# A helical minibinder against a Mesorhizobium ABC-three component protein

The target is an ABC-three component systems C-terminal domain-containing protein from Mesorhizobium, possibly a single domain of it. Its site is largely helical, a hydrophobic surface bordered by charged and polar side chains.

Target sequence: MNVYANQGDVYLAPPAPPSSPNAFRKLFAKLEAEAAEDKVLTSYIRQLEVYTRRVENEEVIGLAEKLHLAGRDHQITIAKALKENVYADIKANIFSPTYQLIVATLMSKVHERFDTQIRPLIKAGVDNAHIDRAVSEQINIPISNELDDCPQFKDVAIDYVRGMVFFLTGNCHIRWD

Starting binder, 63 residues: DRERRRLRRIRFYLSLALFFLKFLRAHLYDDKDRISEEDRREVEYEIRIVKKLIKEADAALAR

Folding the sequences together gives this model.
């Protein structure tokens, strides 16, 4: 193992409950209502424990290299900036239980949509312009719309979702090639 | 009994925090040209503290 310890892989938990409009809003309302009732909160916490068990793994190719391998050098500077914004936001809120659950749900949704809506286009050899349109239409816009109900993300939701895609590229299994 | 449930809940949130701290650490090593040594030391310290708190929670739950 190189000196790059802790560049582990993250495996997504099983997909969130069947997709319905405003899945985040239902989760927010449920967590608020259940904050006083430990049993139901414990159930959601257990579903998320999968992430903590699967973080540490093999060497990870970083964000810049992954974008380079996909012919996306033009995006590296912006992607790093958006990724840094996600890092700063997570760091500032790391010990907020509600925030932790929101971000874990966001990670799961981004991974699921990338795997189901974007990876097939990449495998089919679709050009980067069409892939970028698909990412905007299938990930960035719909998930940012779900975050609009949360005041913390309201004005920056689209860029935050874009940043999460690149955060998971650099720190997890998302590949563009 | 109530106290044990609260302790399990705290232990779970510490585990989730540890998960995110490891992602933050991975970020700090991803972009070597922009690595803040202060941020790295802080994240490494927080990882150590959270691990210690998890061990203490586990010991208390084992009683």
């Amino acid at each position: 193992m190189n000196v790059y310890a802790n560049q582990g892989d993250v495996y997504l938990a099983p997909p969130a409950p069947p997709s319905s409009p405003n899945a985040f809003r239902k989760l927010f309302a449920k967590l608020e209502a259940e904050a006083a009732e430990d049993k139901v909160l414990t159930s959601y916490i257990r579903q998320l424990e999968v992430y903590t068990r699967r973080v540490e793994n093999e060497e990870v190719i970083g964000l810049a290299e992954k974008l380079h391998l996909a012919g996306r050098d033009h995006q590296i500077t912006i992607a790093k900036a958006l990724k840094e914004n996600v890092y700063a936001d997570i760091k500032a809120n790391i010990f907020s239980p509600t925030y932790q659950l929101i971000v874990a749900t966001l990670m799961s949704k981004v991974h699921e949509r990338f795997d189901t809506q974007i990876r097939p286009l990449i495998k089919a050899g679709v050009d980067n312009a069409h892939i970028d349109r698909a990412v905007s239409e299938q990930i960035n816009i719909p998930i940012s719309n779900e975050l609009d109900d949360c005041p913390q993300f309201k004005d920056v939701a689209i860029d935050y979702v874009r940043g999460m895609v690149f955060f998971l590229t650099g720190n997890c299994h998302i590949r563009w090639d | 009994d109530r106290e044990r449930r609260r302790l399990r809940r705290i232990r779970f949130y510490l585990s989730l925090a540890l998960f995110f701290l490891k992602f933050l650490r991975a970020h700090l090593y991803d972009d070597k040209d922009r690595i803040s040594e202060e941020d790295r030391r802080e994240v490494e310290y927080e990882i150590r503290i959270v691990k210690k708190l998890i061990k203490e929670a586990d010991a208390a739950l084992a009683r």

Every structure and every judgment about binding here is computed, not measured.

The binder lays its first helix across the site. Its Phe19, Phe20 and Phe23 gather around target Met107, while its Leu24 meets target Tyr87, Ile90 and Lys91. A loop and a second helix add contacts at the edge. Each round mutates the reference, meaning the best design so far, and is judged against it.

## The charged rim

Round 1 combines K22N and D31W, and the pair is predicted to weaken binding greatly. In the reference, binder Lys22 forms a salt bridge with target Glu56, and Asp31 in the binder's loop forms another with target Lys80. The variant lacks both charges and cannot be placed reliably on the target. Lost ion pairs are a plausible cause, but neither mutation is tested alone.

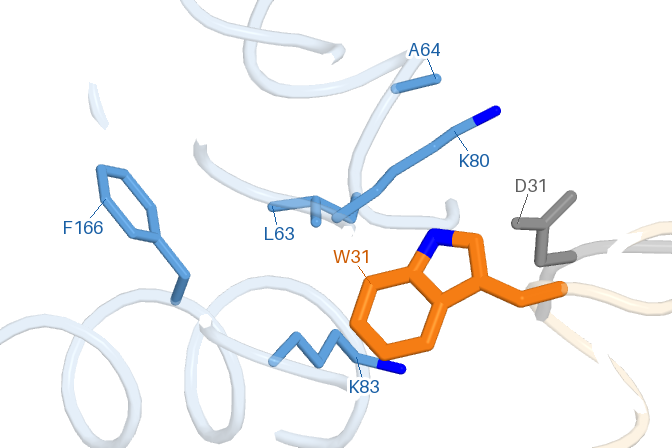
D31W, laid onto the earlier pose near target Leu63, Lys80 and Lys83, with the old side chain gray, the new one orange and target residues blue. The close-ups each come from a single predicted structure, whose polar contacts are dashed; the discussion ignores those that don't recur across predictions.

Round 2 makes D39T in the second helix, which is expected to hurt. Binder Asp39 only grazes target Tyr87, yet with threonine the binding mode becomes uncertain. So slight a contact does not explain the result.

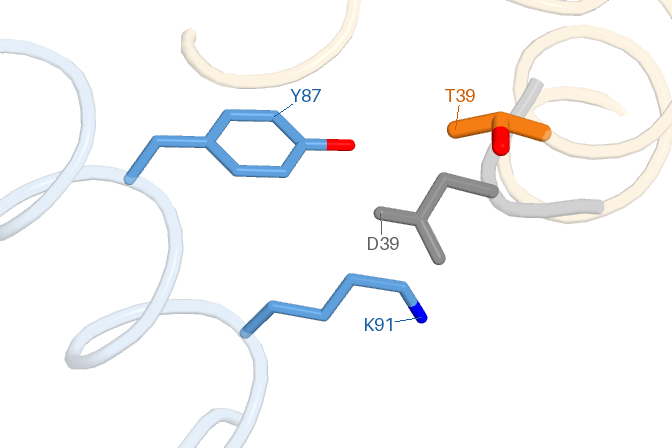
D39T beside target Tyr87 and Lys91.

## Along the first helix

In round 3, L24F is expected to reduce affinity sharply. Binder Leu24 nestles against target Tyr87, Ile90 and Lys91, whereas phenylalanine yields no dependable complex. Both side chains are hydrophobic, which suggests that size and shape matter here.

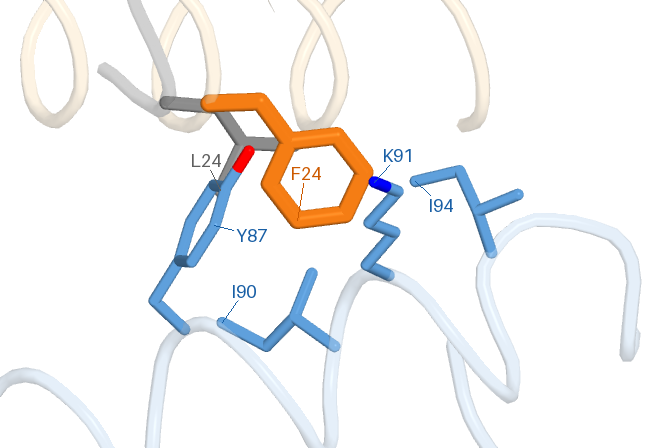
L24F among target Tyr87, Ile90, Lys91 and Ile94.

R5N, in round 4, leaves predicted binding about the same. Neither residue makes a lasting target contact from this spot near the binder's N-terminus. The binder shifts and its Leu16 reaches target Leu101, without net benefit, so the mutation is not kept.

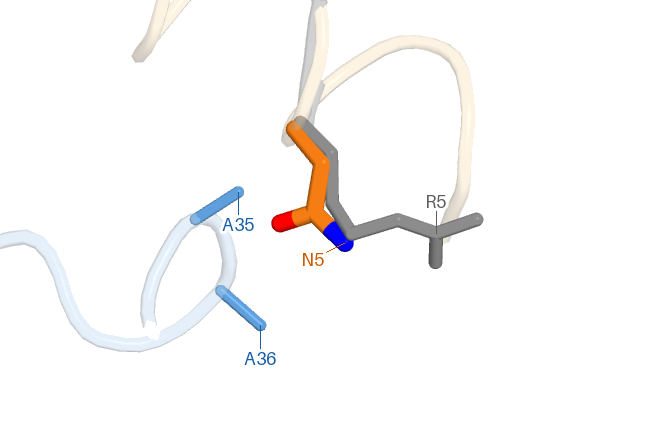
R5N near target Ala35 and Ala36, with the old binder laid onto the new pose.

Round 5 tries L24R, which is predicted to weaken binding severely. Leucine's contacts with target Tyr87, Ile90 and Lys91 give way to an unresolved interface. A long, positive side chain probably sits poorly against nonpolar groups and beside a lysine.

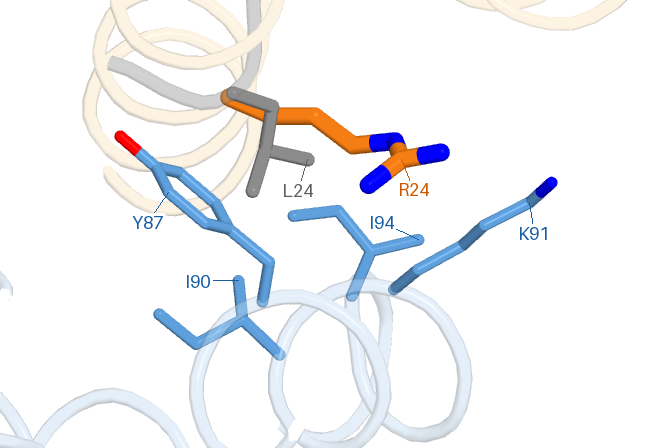
L24R with target Tyr87, Ile90, Lys91 and Ile94.

With H27F in round 6, binding is predicted to weaken. Binder His27 rests against target Tyr87 and hydrogen-bonds to target Lys83 and Glu84. Phenylalanine keeps a flat ring but has no nitrogens to make those bonds, which may be why the variant finds no clear placement.

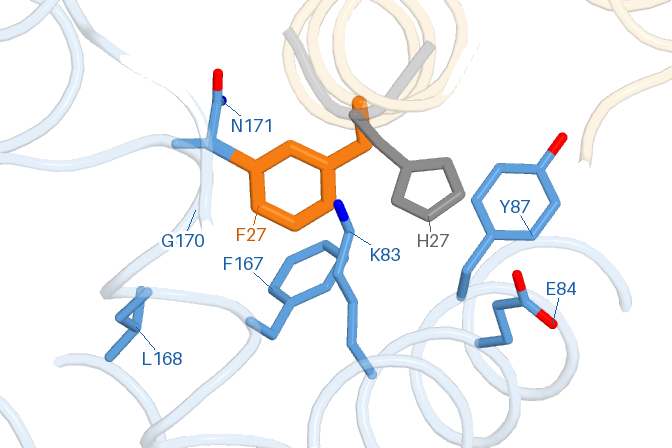
H27F near target Lys83, Glu84, Tyr87 and Phe167.

## The hydrophobic centre and its flanks

Round 7 introduces F20Y, and it is expected to hurt a great deal. Binder Phe20 is surrounded by target Ile90, Ile94, Gln100, Val103, Ala104 and Met107; the tyrosine variant has no trustworthy pose. The added hydroxyl lengthens the side chain and is costly to take out of water, and either could be a liability in this mostly nonpolar pocket.

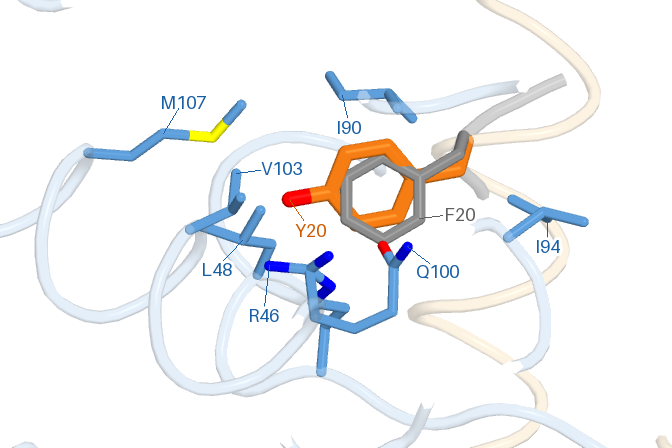
F20Y with target Ile90, Ile94, Gln100, Val103 and Met107.

Round 8 pairs F19P with D31H, a combination expected to reduce affinity steeply. Binder Phe19 lies against target Tyr51, Thr52 and Met107, and binder Asp31 pairs with target Lys80. No convincing complex emerges after the change. Proline removes the ring and tends to break helices, though its effect cannot be separated from that of the lost charge.

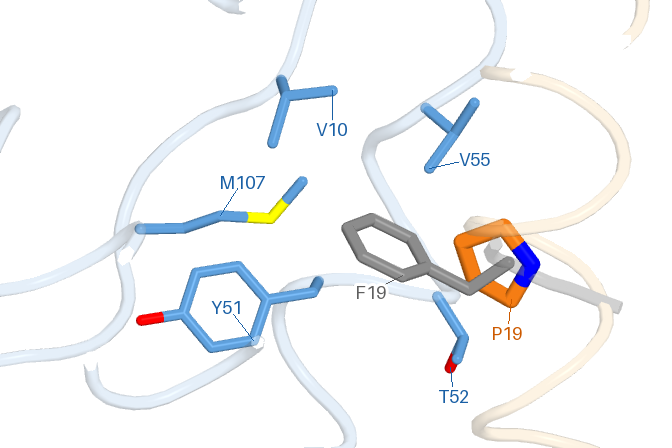
F19P, laid onto the earlier pose near target Tyr51, Thr52, Val55 and Met107.

F12E and L16V, together in round 9, are predicted to weaken binding. Binder Phe12 leans on target Ile45, whereas glutamate merely brushes target Thr42. Valine at 16 keeps the contact with target Gln100 and adds Leu41 and Ile45. The binder moves, and its Glu46 gains a salt bridge to target Lys91, but its Phe19 leaves target Met107 and its His27 no longer nestles against target Glu84. The gains apparently fail to repay the losses.

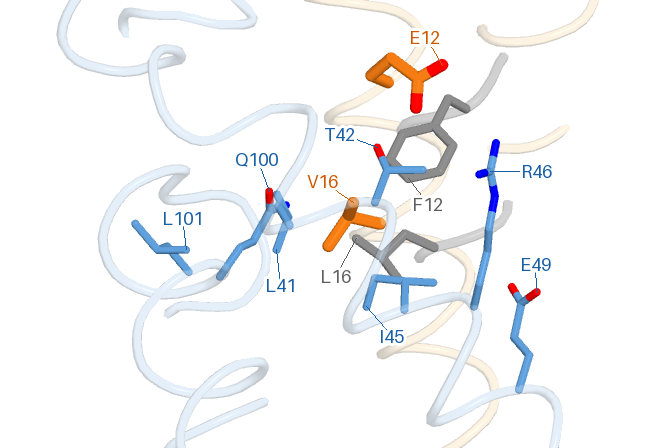
F12E and L16V with target Leu41, Thr42, Ile45, Gln100 and Leu101.

## Around target Tyr87 and Ile90

Round 10 tests D39F, which is expected to hurt badly. Binder Asp39 has only its glancing contact with target Tyr87, and the variant's position is uncertain. Since threonine also fares poorly, the negative charge near target Lys91 may matter, although the reference's contacts do not establish this.

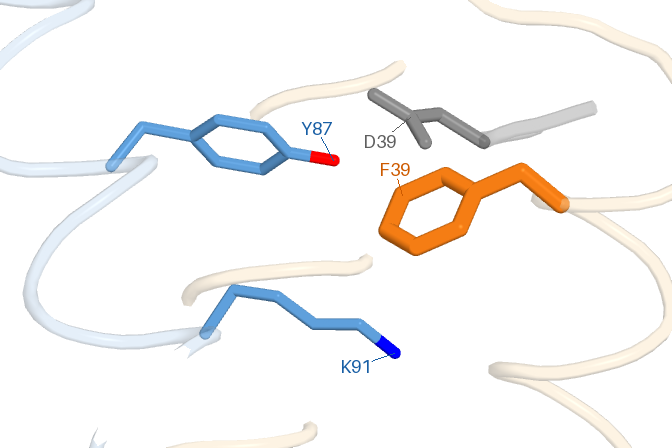
D39F beside target Tyr87 and Lys91.

In round 11, H27Y and V43W are predicted to weaken binding markedly. Binder His27 hydrogen-bonds to target Lys83 and Glu84, while binder Val43 just skims target Tyr87 and Lys91. The variant has no well-defined binding mode. Two larger rings might crowd this edge, but either could be responsible.

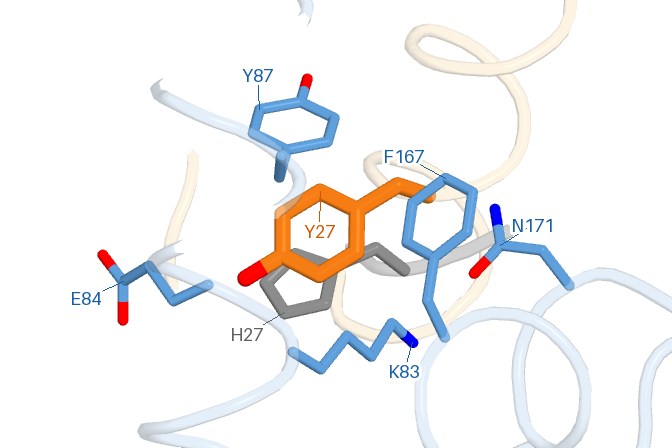
H27Y near target Lys83, Glu84, Tyr87 and Asn171.

Round 12 brings L16A and F20R, which are expected to reduce affinity greatly. Alanine trims the side chain that meets target Gln100, and arginine puts a charge where phenylalanine faces target Ile90, Ile94 and Met107. No reliable pose results. The cost of burying that charge is a likely contributor, though it is not isolated.

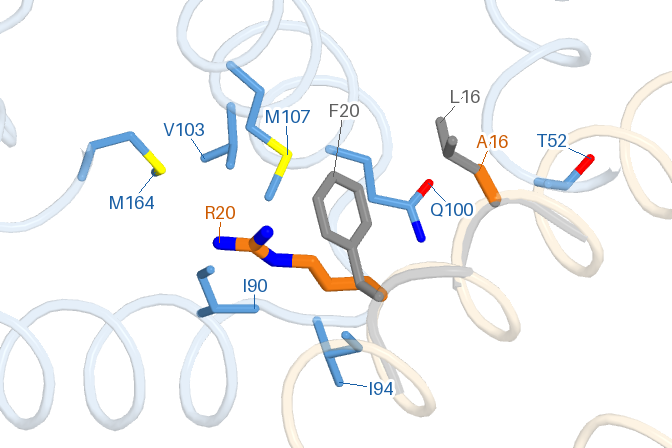
L16A and F20R, laid onto the earlier pose near target Ile90, Ile94, Gln100 and Met107.

L24Q with H27F, in round 13, is expected to hurt severely. The pair puts a polar amide beside target Ile90 and removes the ring nitrogens that bond to target Lys83 and Glu84, and the complex is left in doubt. This fits the earlier single mutations at both positions. The starting design is still the reference.

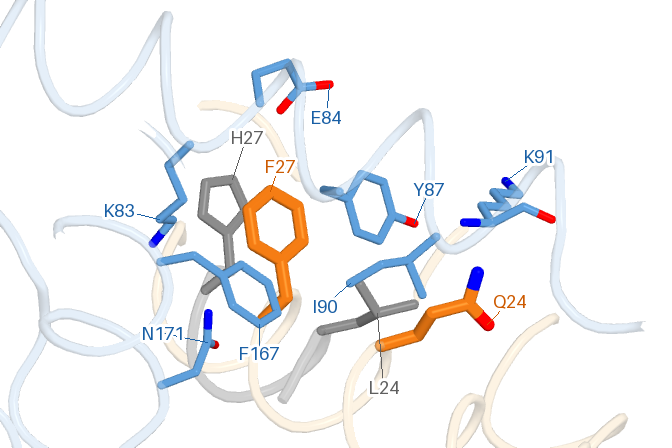
L24Q and H27F with target Lys83, Glu84, Tyr87, Ile90 and Lys91.

## Around target Met107 and Asn171

Round 14 makes F20L, which is predicted to strengthen binding greatly. Leucine retains target Ile94, Gln100 and Met107 while giving up Ile90, Val103 and Ala104. The binder resettles, bringing its Arg8 to target Asp38, its Leu16 to target Leu101 and its Phe23 to target Leu168, although a backbone hydrogen bond between Phe23 and target Asn171 is lost. A smaller, still nonpolar side chain may let the whole helix seat better, an option that tyrosine and arginine do not offer. This variant becomes the reference.

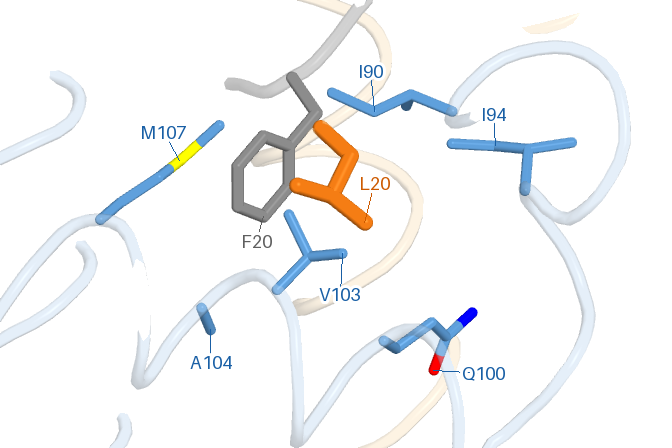
F20L among target Ile90, Ile94, Gln100, Val103, Ala104 and Met107.

Adding A26I in round 15 is expected to reduce affinity. Isoleucine keeps alanine's contact with target Asn171 and also reaches target Val55. Next door, however, binder His27 loses its close fit with target Glu84 and a backbone hydrogen bond to target Asn171. The extra bulk seems to disturb its neighbour, and alanine is retained.

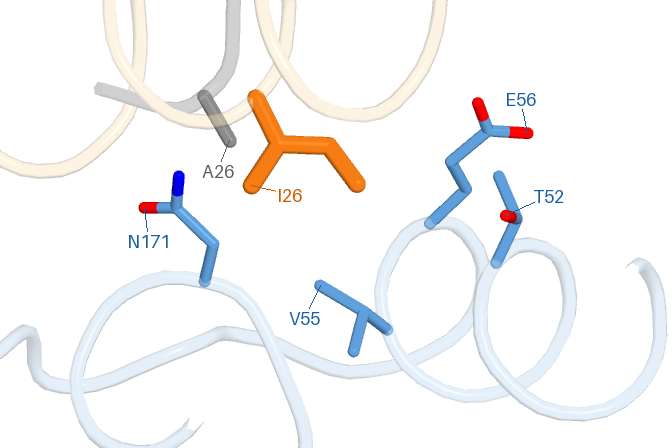
A26I near target Thr52, Val55, Glu56 and Asn171.

## Around target Phe95 and Gln100

Round 16 combines Y13H and E46L, and together they are expected to enhance affinity. Binder His13 preserves tyrosine's contacts with target Pro97 and Leu101 and the backbone hydrogen bond to Gln100, while trading a hydrogen bond to target Glu32 for another to Gln100. Binder Leu46 settles against target Phe95, which glutamate hardly reaches, and binder Leu20 picks up target Ile90. Either the new hydrogen bond or the added nonpolar contact could account for the gain. Both mutations are kept.

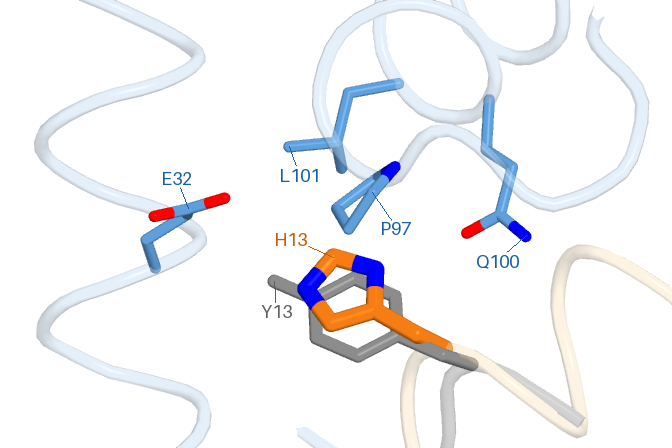
Y13H with target Glu32, Pro97, Gln100 and Leu101.

## The whole interface

The best design overall carries Y13H, F20L and E46L. It is predicted to bind far more strongly than the starting design, and its interface is modelled with confidence.

Final binder: DRERRRLRRIRFHLSLALFLLKFLRAHLYDDKDRISEEDRREVEYLIRIVKKLIKEADAALAR

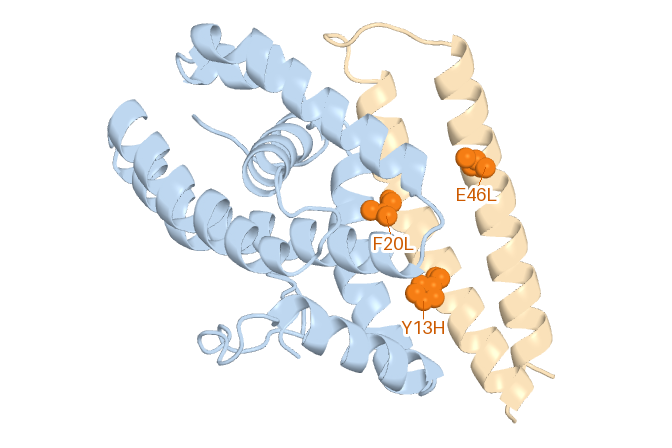
The final complex, with the target pale blue, the binder pale orange and the side chains changed by Y13H, F20L and E46L as orange spheres.

The predictions favor a binder whose first helix presents a hydrophobic face of Phe12, Leu16, Phe19, Leu20, Phe23 and Leu24. Leucine is the preferred residue among those tried at 20, facing target Ile94 and Met107, and at 24, facing target Tyr87 and Ile90. Position 27 suits a small ring able to hydrogen-bond to target Lys83 and Glu84. Histidine at 13, by target Gln100, and leucine at 46, by target Phe95, are supported as a pair.

At the rim, the favored design has complementary charges: binder Arg8 meets target Asp38, binder Lys22 and Arg25 meet target Glu56, binder Asp30 meets target Lys83, and binder Asp39 and Glu42 meet target Lys91. The predictions disfavor bulkier or more polar residues at 20 and 24, isoleucine at 26, phenylalanine at 27, and threonine or phenylalanine at 39. Proline at 19 and removal of the charges at 22 and 31 also look unfavorable, though they appear only in paired mutations.